# Antibody Fv design against dehydrogenase/reductase SDR family member 13

The target was dehydrogenase/reductase SDR family member 13 from Gammaproteobacteria, possibly a single domain of it.

Target sequence: MNNFFSVAGKIAVVTGGSSGIGAMIARGFVENGVKTYITSRKLEQLEQTAAELSGLGECIAIQSDLSTMAGVDAFAEEMLKREPKIDILINNAGAAWGVKIRRHPC

The site spanned two helices, the strand between them and an adjoining loop, mixing aliphatic side chains with many acidic ones.

Starting Fv: VH: EVQLVESGGGLVQPGGSLRLSCAASGFPIKVLEMHWVRQAPGKGLEWVGLISLQIGKIIYDPKFQDRATISADNSKNTAYLQMNSLRAEDTAVYYCARGLTYQIDYWGQGTLVTVSS VL: DIQMTQSPSSLSASVGDRVTITCRASRDILNLLNWYQQKPGKAPKVLIYYASDLAEGVPSRFSGSGSGTDYTLTISSLQPEDFATYYCLQGYREPVTFGQGTKVEIK

Co-folded model of the target and the binder:
């Protein structure tokens, strides 16, 4: 079912995307042609998930600490360097991150 | 298990070049950053640059940009550093390291380059 | 370039001492600060990510704190294996920069 609402070619960010439900969501995007950024604090989990999902499509890992405002600001700055616009945000990690992203031009 | 093995060190004459290899195992280099860091004898750590195959970027410390080339071969899971126009002050142990978003988590054991006439 | 200044450049301490090493950045680095341990003739080993997150397998006597421009590595009770040189690294802006190092020696 690729239809009027296909997500292929879009750019997604999945917070907490290196394990559990977040990794499942990220896998769904990657398998459907979505350029998918996963972020969490755990470098080793990020490396493993990005290696697995990069076999299925485009998955990019960014290490971040979204539990602090400094960490949210740093992540937002890094995302702006990489992507002028983000189409999909899955906030699996927390509310503060979601508010910050919605205010940026992405 | 994660391993990084540097090779290609040794004695080089002033004005010459170094060509170093960093063979990675236990992880694919295409999903992380591969960094080069050097340390002159008795001195501190000095970042040379990185390559990210995932985002297609190569970034250098400006002091090396005119004479350093960082590259990688994904099919060999190997990163490379070439530096030209070497001087005595380029004598150092050269480490490769892996990282993510500039955060290095694992270092190779290094390879010594000595620049001497 | 972001300058990273460590203090002290060296110190002497005894086993069991509390050791504090500071790292000051020339601008806010948003907690993107790592700490590394290096023993003579060995590669550096990561201790702390994000100013305060202890790396896997690192003893709990190591801790990190700080924010903005000022960061601290603390060893609560120095052990014989902790005599080494310690470096901070900022990962906020290119070029990535290290502090000059702090050598911890036996008193």

Residues are numbered sequentially along each chain. All structures and effects described here were computed, and none was measured. Each variant was built on and compared with the reference, the best design up to that point.

Variant 1. Heavy-chain V31L with I55M was predicted to be deleterious. Val31 in CDR-H1 had rested on the target's Ala50 and Ala51, while Ile55 in CDR-H2 only grazed target Ile60 and Arg82. The variant could not be placed reliably on the target, so the cause remained unclear.

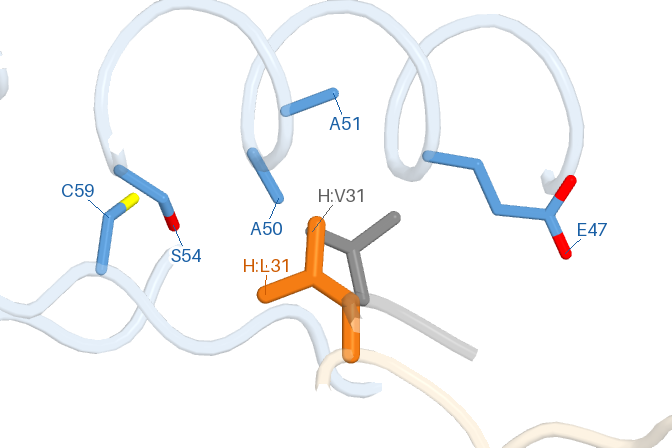
Heavy-chain V31L near target Ala50, Ala51 and Ser54, with the old side chain gray, the new one orange and target residues blue. Throughout, dashed lines are the polar contacts of just the one model drawn; the text counts only contacts that most of the models share.

Variant 2. Heavy-chain D105N with light-chain D53S was predicted to be beneficial, and became the reference. In CDR-H3, Asn105 kept the aspartate's packing against target Leu43. In CDR-L2, Asp53 had formed a salt bridge with target Arg41 but lay close to target Asp65; serine gave up the bridge and just brushed Asp65. Shedding two negative charges against an acidic surface may have outweighed the lost bridge, though neither replacement was tested alone.

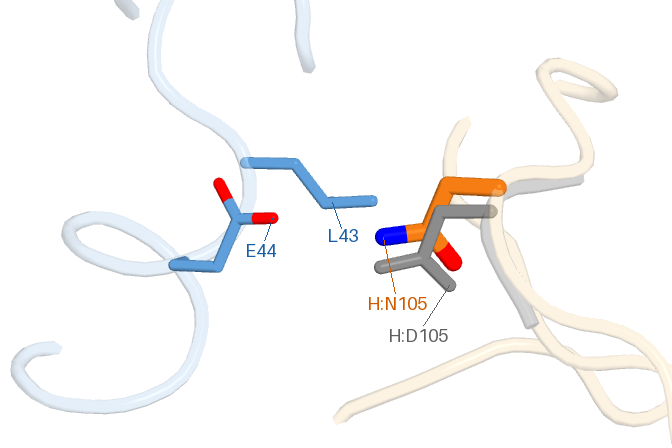
Heavy-chain D105N beside target Leu43 and Glu44.

Variant 3. Light-chain Y50H and Y92K were together predicted to be strongly deleterious. Tyr50 had lain across target Gln63, Ser64 and Asp65, and Tyr92 had packed against and hydrogen-bonded to target Glu77. No dependable binding mode emerged. Although lysine could in principle pair with Glu77, the two broad tyrosine rings probably mattered more.

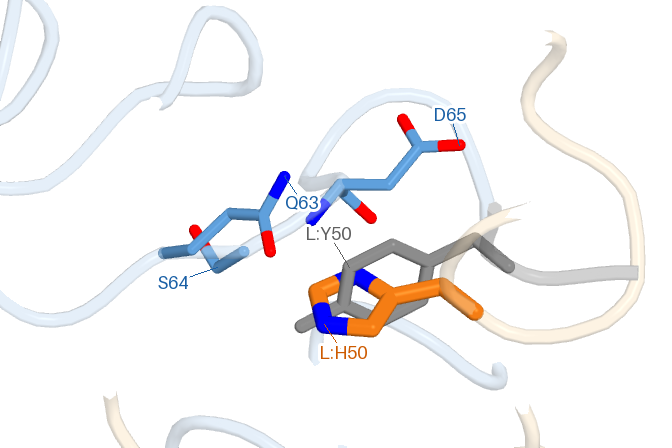
Light-chain Y50H with target Gln63, Ser64 and Asp65.

Variant 4. Combining heavy-chain I55V with light-chain R93H was predicted to be strongly deleterious. Valine, like isoleucine, only skimmed target Arg82. Arg93 in CDR-L3 had formed a salt bridge with target Glu77, despite the nearby positive charge of target Lys81, whereas histidine made no lasting contact. Losing that bridge was the likeliest cost, even though heavy-chain Leu100 gained packing on target Glu47.

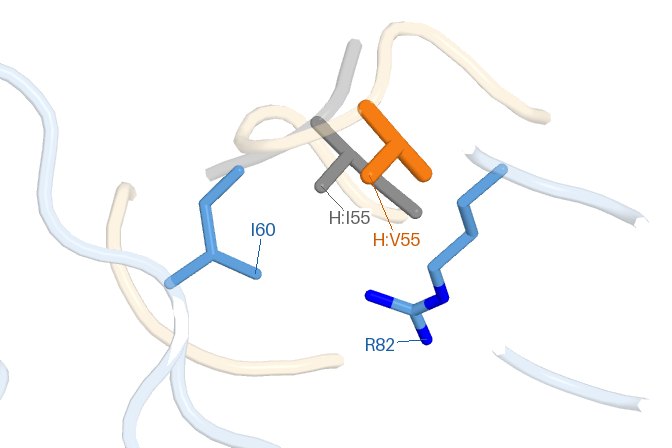
Heavy-chain I55V near target Ile60 and Arg82.

Variant 5. Heavy-chain T101H with N105M was predicted to be deleterious. His101 still packed on target Ile62 and Glu78, but traded threonine's hydrogen bond to the target's Gln63 backbone for one to Glu78. Met105 stayed on target Leu43, and light-chain Leu32 lost contact with target Ala74. The backbone bond may have been the better anchor for CDR-H3.

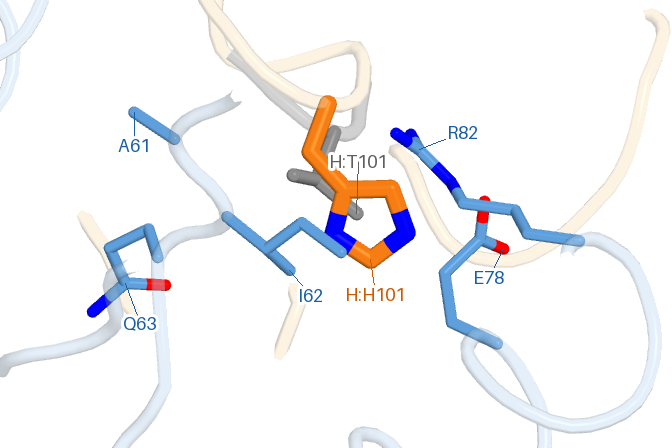
Heavy-chain T101H among target Ile62, Gln63 and Glu78.

Variant 6. The pairing of heavy-chain L100I and light-chain Y50V was predicted to be strongly deleterious. Leu100 had nestled among target Leu43, Leu46 and Ala61, and Tyr50 had covered target Gln63 to Asp65. The variant's placement was uncertain. Both new side chains branch close to the backbone, and may have lacked the shape or reach to fill these surfaces.

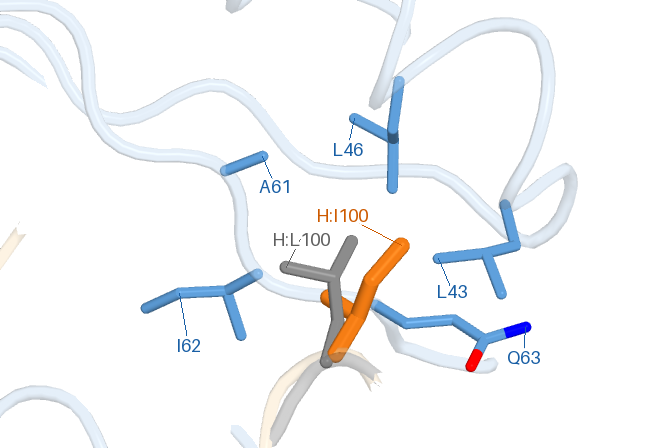
Heavy-chain L100I, overlaid on the reference pose, with target Leu43, Leu46 and Ala61.

Variant 7. Light-chain L30Q plus L32F was predicted to be strongly deleterious. Both CDR-L1 leucines had packed on target Ala74, with Leu30 also meeting target Asp73. The complex could no longer be modelled with confidence. A polar amide and a rigid ring may have suited this small nonpolar patch less well than the leucines.

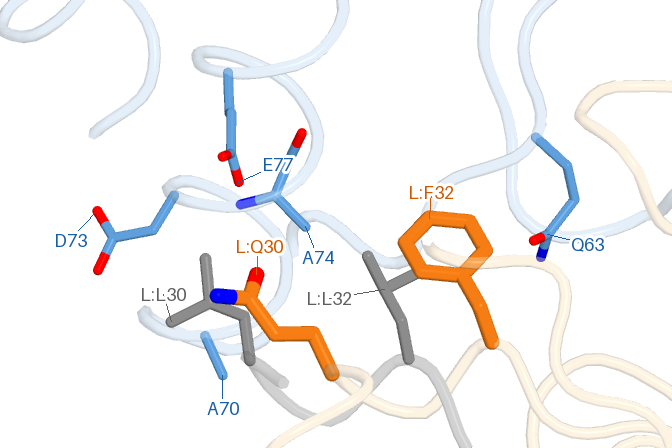
Light-chain L30Q and L32F near target Asp73 and Ala74.

Variant 8. Heavy-chain L100P with N105R was predicted to be strongly deleterious. Both original residues had touched target Leu43, with Leu100 extending to target Leu46 and Ala61, and the variant found no convincing orientation. Proline shortens the side chain and constrains the backbone, which could have reshaped CDR-H3; the arginine's share of the effect was unknown.

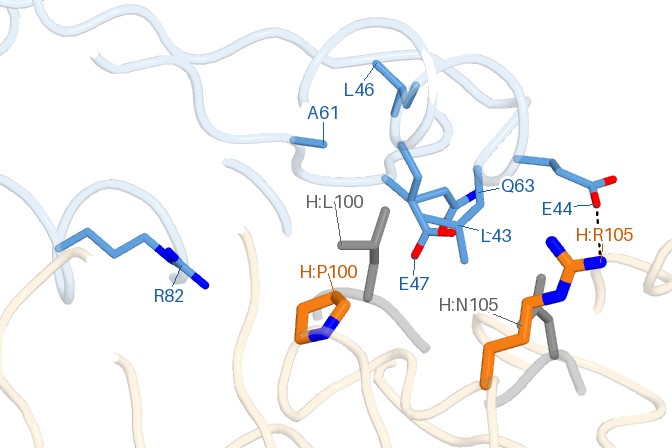
Heavy-chain N105R and L100P with target Leu43, Glu44, Leu46 and Ala61.

Variant 9. Heavy-chain F27K with L32F was predicted to be neutral, leaving the reference unchanged. Phe27 had made no persistent contact in the reference, whereas lysine lay along target Glu47, Gln48 and Ala51. Phe32 kept the leucine's contact with target Glu47, but heavy-chain Pro28 came off target Ala51. The gains and losses in CDR-H1 appeared to cancel.

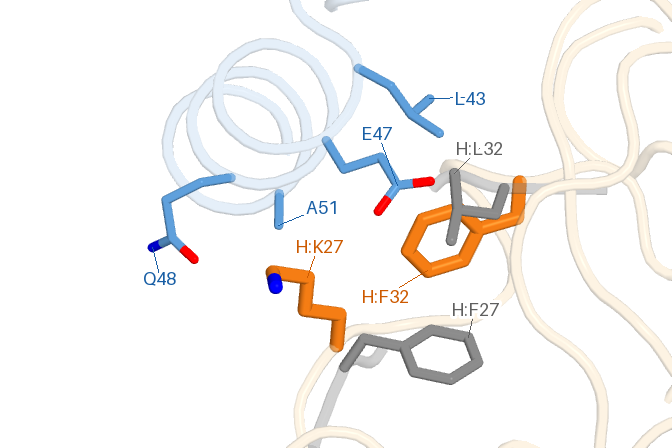
Heavy-chain F27K and L32F beside target Glu47, Gln48 and Ala51.

Variant 10. Together, heavy-chain Y102L and light-chain S52D were predicted to be deleterious. Neither tyrosine nor leucine at 102 consistently touched the target. Ser52 had also been clear of it, but aspartate brought a negative charge close to target Asp65. Repulsion was a plausible cause, consistent with variant 2.

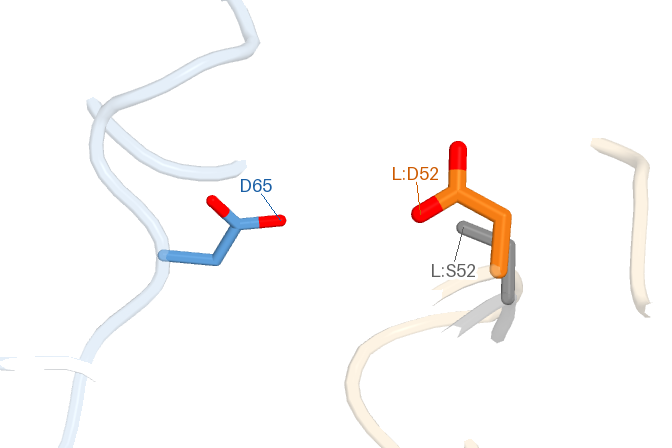
Light-chain S52D near target Asp65.

Variant 11. Heavy-chain P28N with V31F was predicted to be beneficial, and this variant became the reference. Pro28 had packed on target Ala51; Asn28 instead hydrogen-bonded through its backbone to target Glu47, something proline, lacking an amide hydrogen, cannot do as a donor. Phe31 kept valine's contacts with target Ala50 and Ala51 and extended to Ser54, plausibly because these small residues left room for a flat ring. Elsewhere in the heavy chain, Leu32 reached target Leu43, Gln54 bonded to the target's Ala61 backbone, and Arg98 switched its salt bridge from target Glu47 to Glu44. The benefit could not be divided between the two replacements.

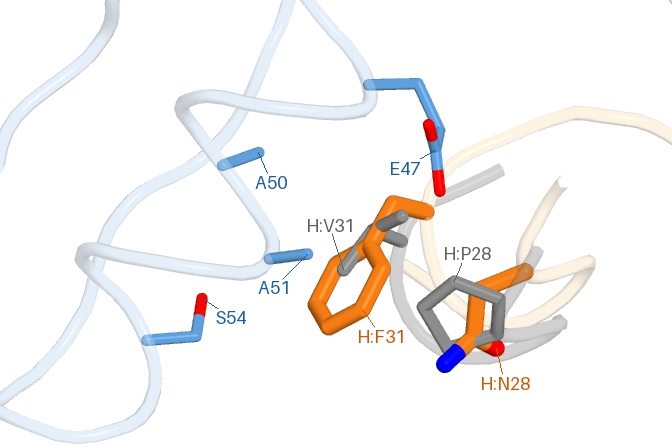
Heavy-chain V31F and P28N with target Glu47, Ala50, Ala51 and Ser54.

Variant 12. Heavy-chain I55L and Y102F were jointly predicted to be strongly deleterious. Leu55 packed on target Arg82, which isoleucine had only grazed, while Phe102 lost tyrosine's faint contact with target Glu78. The Fv also shifted on the target. That movement may have mattered, since the local changes seemed too small to explain the outcome.

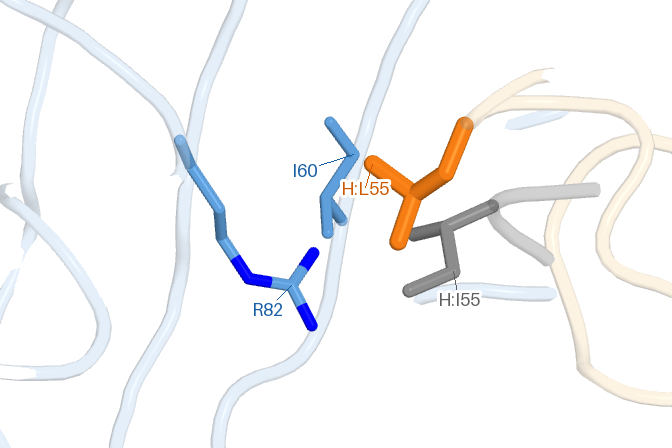
Heavy-chain I55L beside target Ile60 and Arg82.

Variant 13. Heavy-chain N105Y with light-chain N31M was predicted to be strongly deleterious. In this reference, Asn105 packed on target Leu43 and hydrogen-bonded to target Glu44; tyrosine stayed on Leu43 but bonded to and packed on Glu47. Met31 kept asparagine's contact with target Ala70. In the heavy chain, Arg98 regained its bridge to Glu47, while Asn28 lost its bond to Glu47, Phe31 left target Ala50 and Leu32 left Leu43. The larger ring may have disturbed the CDR-H1 arrangement from variant 11.

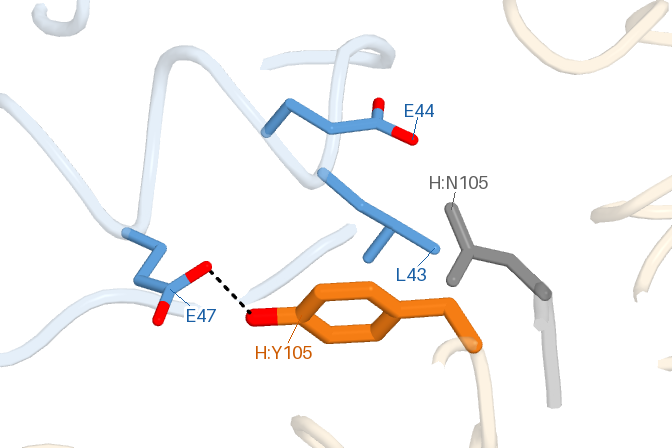
Heavy-chain N105Y with target Leu43, Glu44 and Glu47.

Variant 14. Light-chain N31I with Y92G was predicted to be deleterious. Ile31 added target Gly71 to the existing Ala70 contact, but Gly92 lost both the packing and the hydrogen bond to target Glu77, and light-chain Leu30 slipped off target Asp73. New hydrogen bonds from heavy-chain Tyr102 to target Glu78 and from light-chain Ser53 to target Asp65 apparently did not compensate.

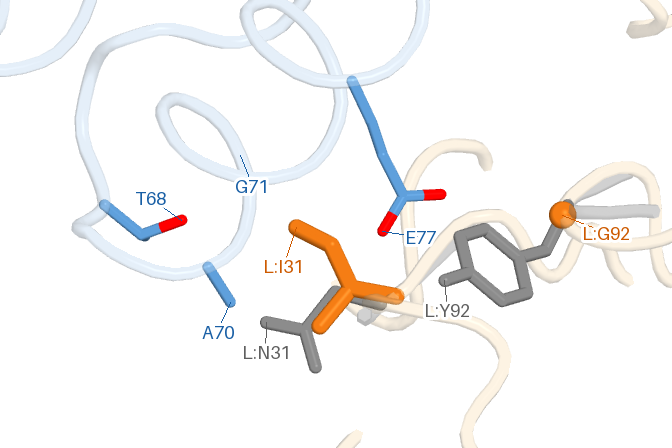
Light-chain N31I and Y92G with target Ala70, Gly71 and Glu77.

Variant 15. Heavy-chain N28K plus G99L was predicted to be strongly deleterious. Asn28 had supplied the backbone bond to target Glu47, and Gly99 had lightly touched target Leu43. No reliable complex was obtained. Since lysine could in principle make the same backbone bond, crowding or altered CDR-H3 geometry from replacing glycine was one possible explanation.

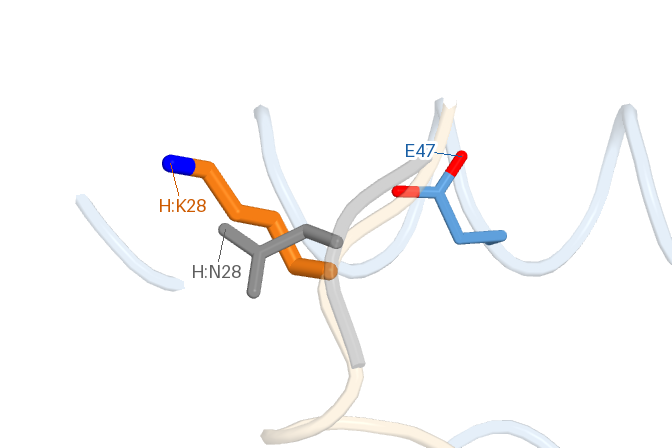
Heavy-chain N28K, overlaid on the reference pose, near target Glu47.

Variant 16. The combination of heavy-chain L32F and light-chain L30Y was predicted to be strongly deleterious. Leu32 had packed on target Leu43 and Glu47, and Leu30 on target Asp73 and Ala74; the variant had no well-defined placement. Heavy-chain L32F had been tolerated in variant 9, which cast suspicion on Tyr30, although that earlier reference had a different CDR-H1.

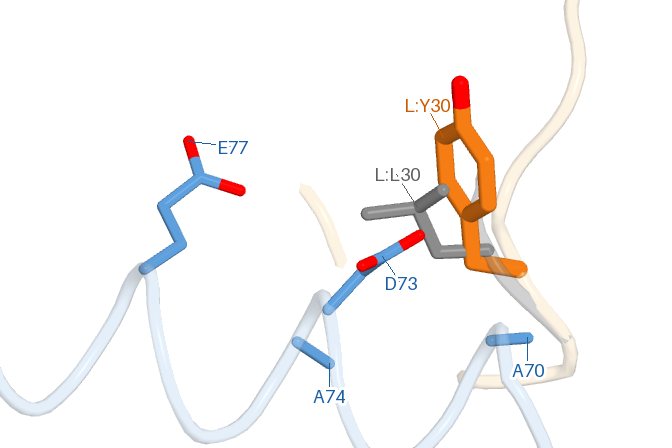
Light-chain L30Y near target Asp73 and Ala74.

Variant 17. Heavy-chain L100I with N105P was predicted to be strongly deleterious. Ile100 kept target Leu43 and Ala61 but lost leucine's contacts with Leu46, Ile62 and Gln63. Pro105 stayed on Leu43 but lost the hydrogen bond to target Glu44. The CDR-H1 contacts lost in variant 13 disappeared again, and heavy-chain Arg98 once more paired with target Glu47. This suggested that CDR-H3 and CDR-H1 depended on each other for their fit.

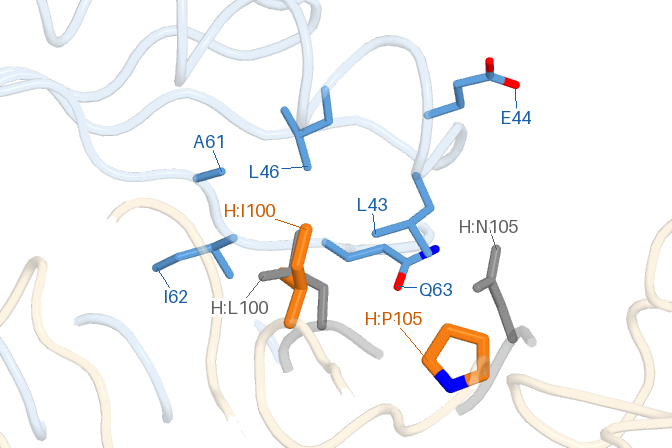
Heavy-chain L100I and N105P with target Leu43, Glu44, Leu46, Ile62 and Gln63.

The best design overall was variant 11, carrying heavy-chain P28N, V31F and D105N and light-chain D53S. It was predicted to be much better than the starting Fv, with moderate confidence in the modelled interface.

Final Fv: VH: EVQLVESGGGLVQPGGSLRLSCAASGFNIKFLEMHWVRQAPGKGLEWVGLISLQIGKIIYDPKFQDRATISADNSKNTAYLQMNSLRAEDTAVYYCARGLTYQINYWGQGTLVTVSS VL: DIQMTQSPSSLSASVGDRVTITCRASRDILNLLNWYQQKPGKAPKVLIYYASSLAEGVPSRFSGSGSGTDYTLTISSLQPEDFATYYCLQGYREPVTFGQGTKVEIK

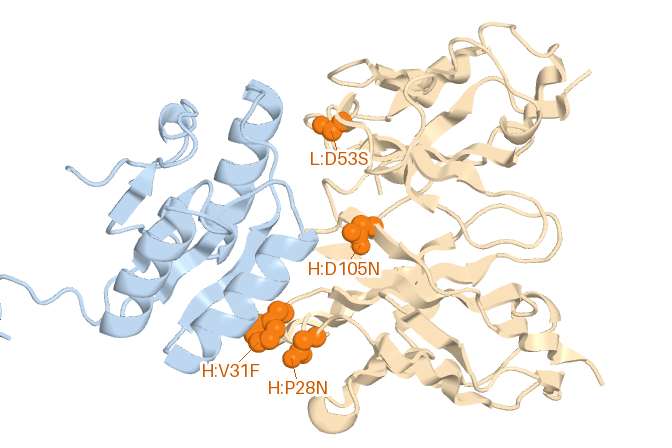
The final complex, with the target pale blue, the Fv pale orange and side chains that differ from the start as orange spheres.

Because replacements came in pairs, preferences at single positions remained inferences. At the center of the site, the predictions favored heavy-chain Leu100 on the hydrophobic patch around target Leu43, Leu46 and Ala61, with heavy-chain Thr101 and Gln54 bonding to the target's strand backbone. Along the neighboring helix, they favored a heavy chain with an aromatic ring at 31 over target Ala50 to Ser54, a backbone donor at 28 for target Glu47, and Arg98 and a small neutral amide at 105 for target Glu44.

In the light chain, they favored leucines at 30 and 32 on target Ala74, and tyrosines at 50 and 92 against the target's Ser64–Asp65 loop and Glu77. Light-chain Arg93 also seemed worth keeping, although its salt bridge was not among the final contacts. The predictions argued against acidic side chains near target Asp65, reshaping heavy-chain 99, 100 or 105 with bulkier side chains, branching near the backbone or proline, and replacing heavy-chain Ile55, whose role the contacts did not explain.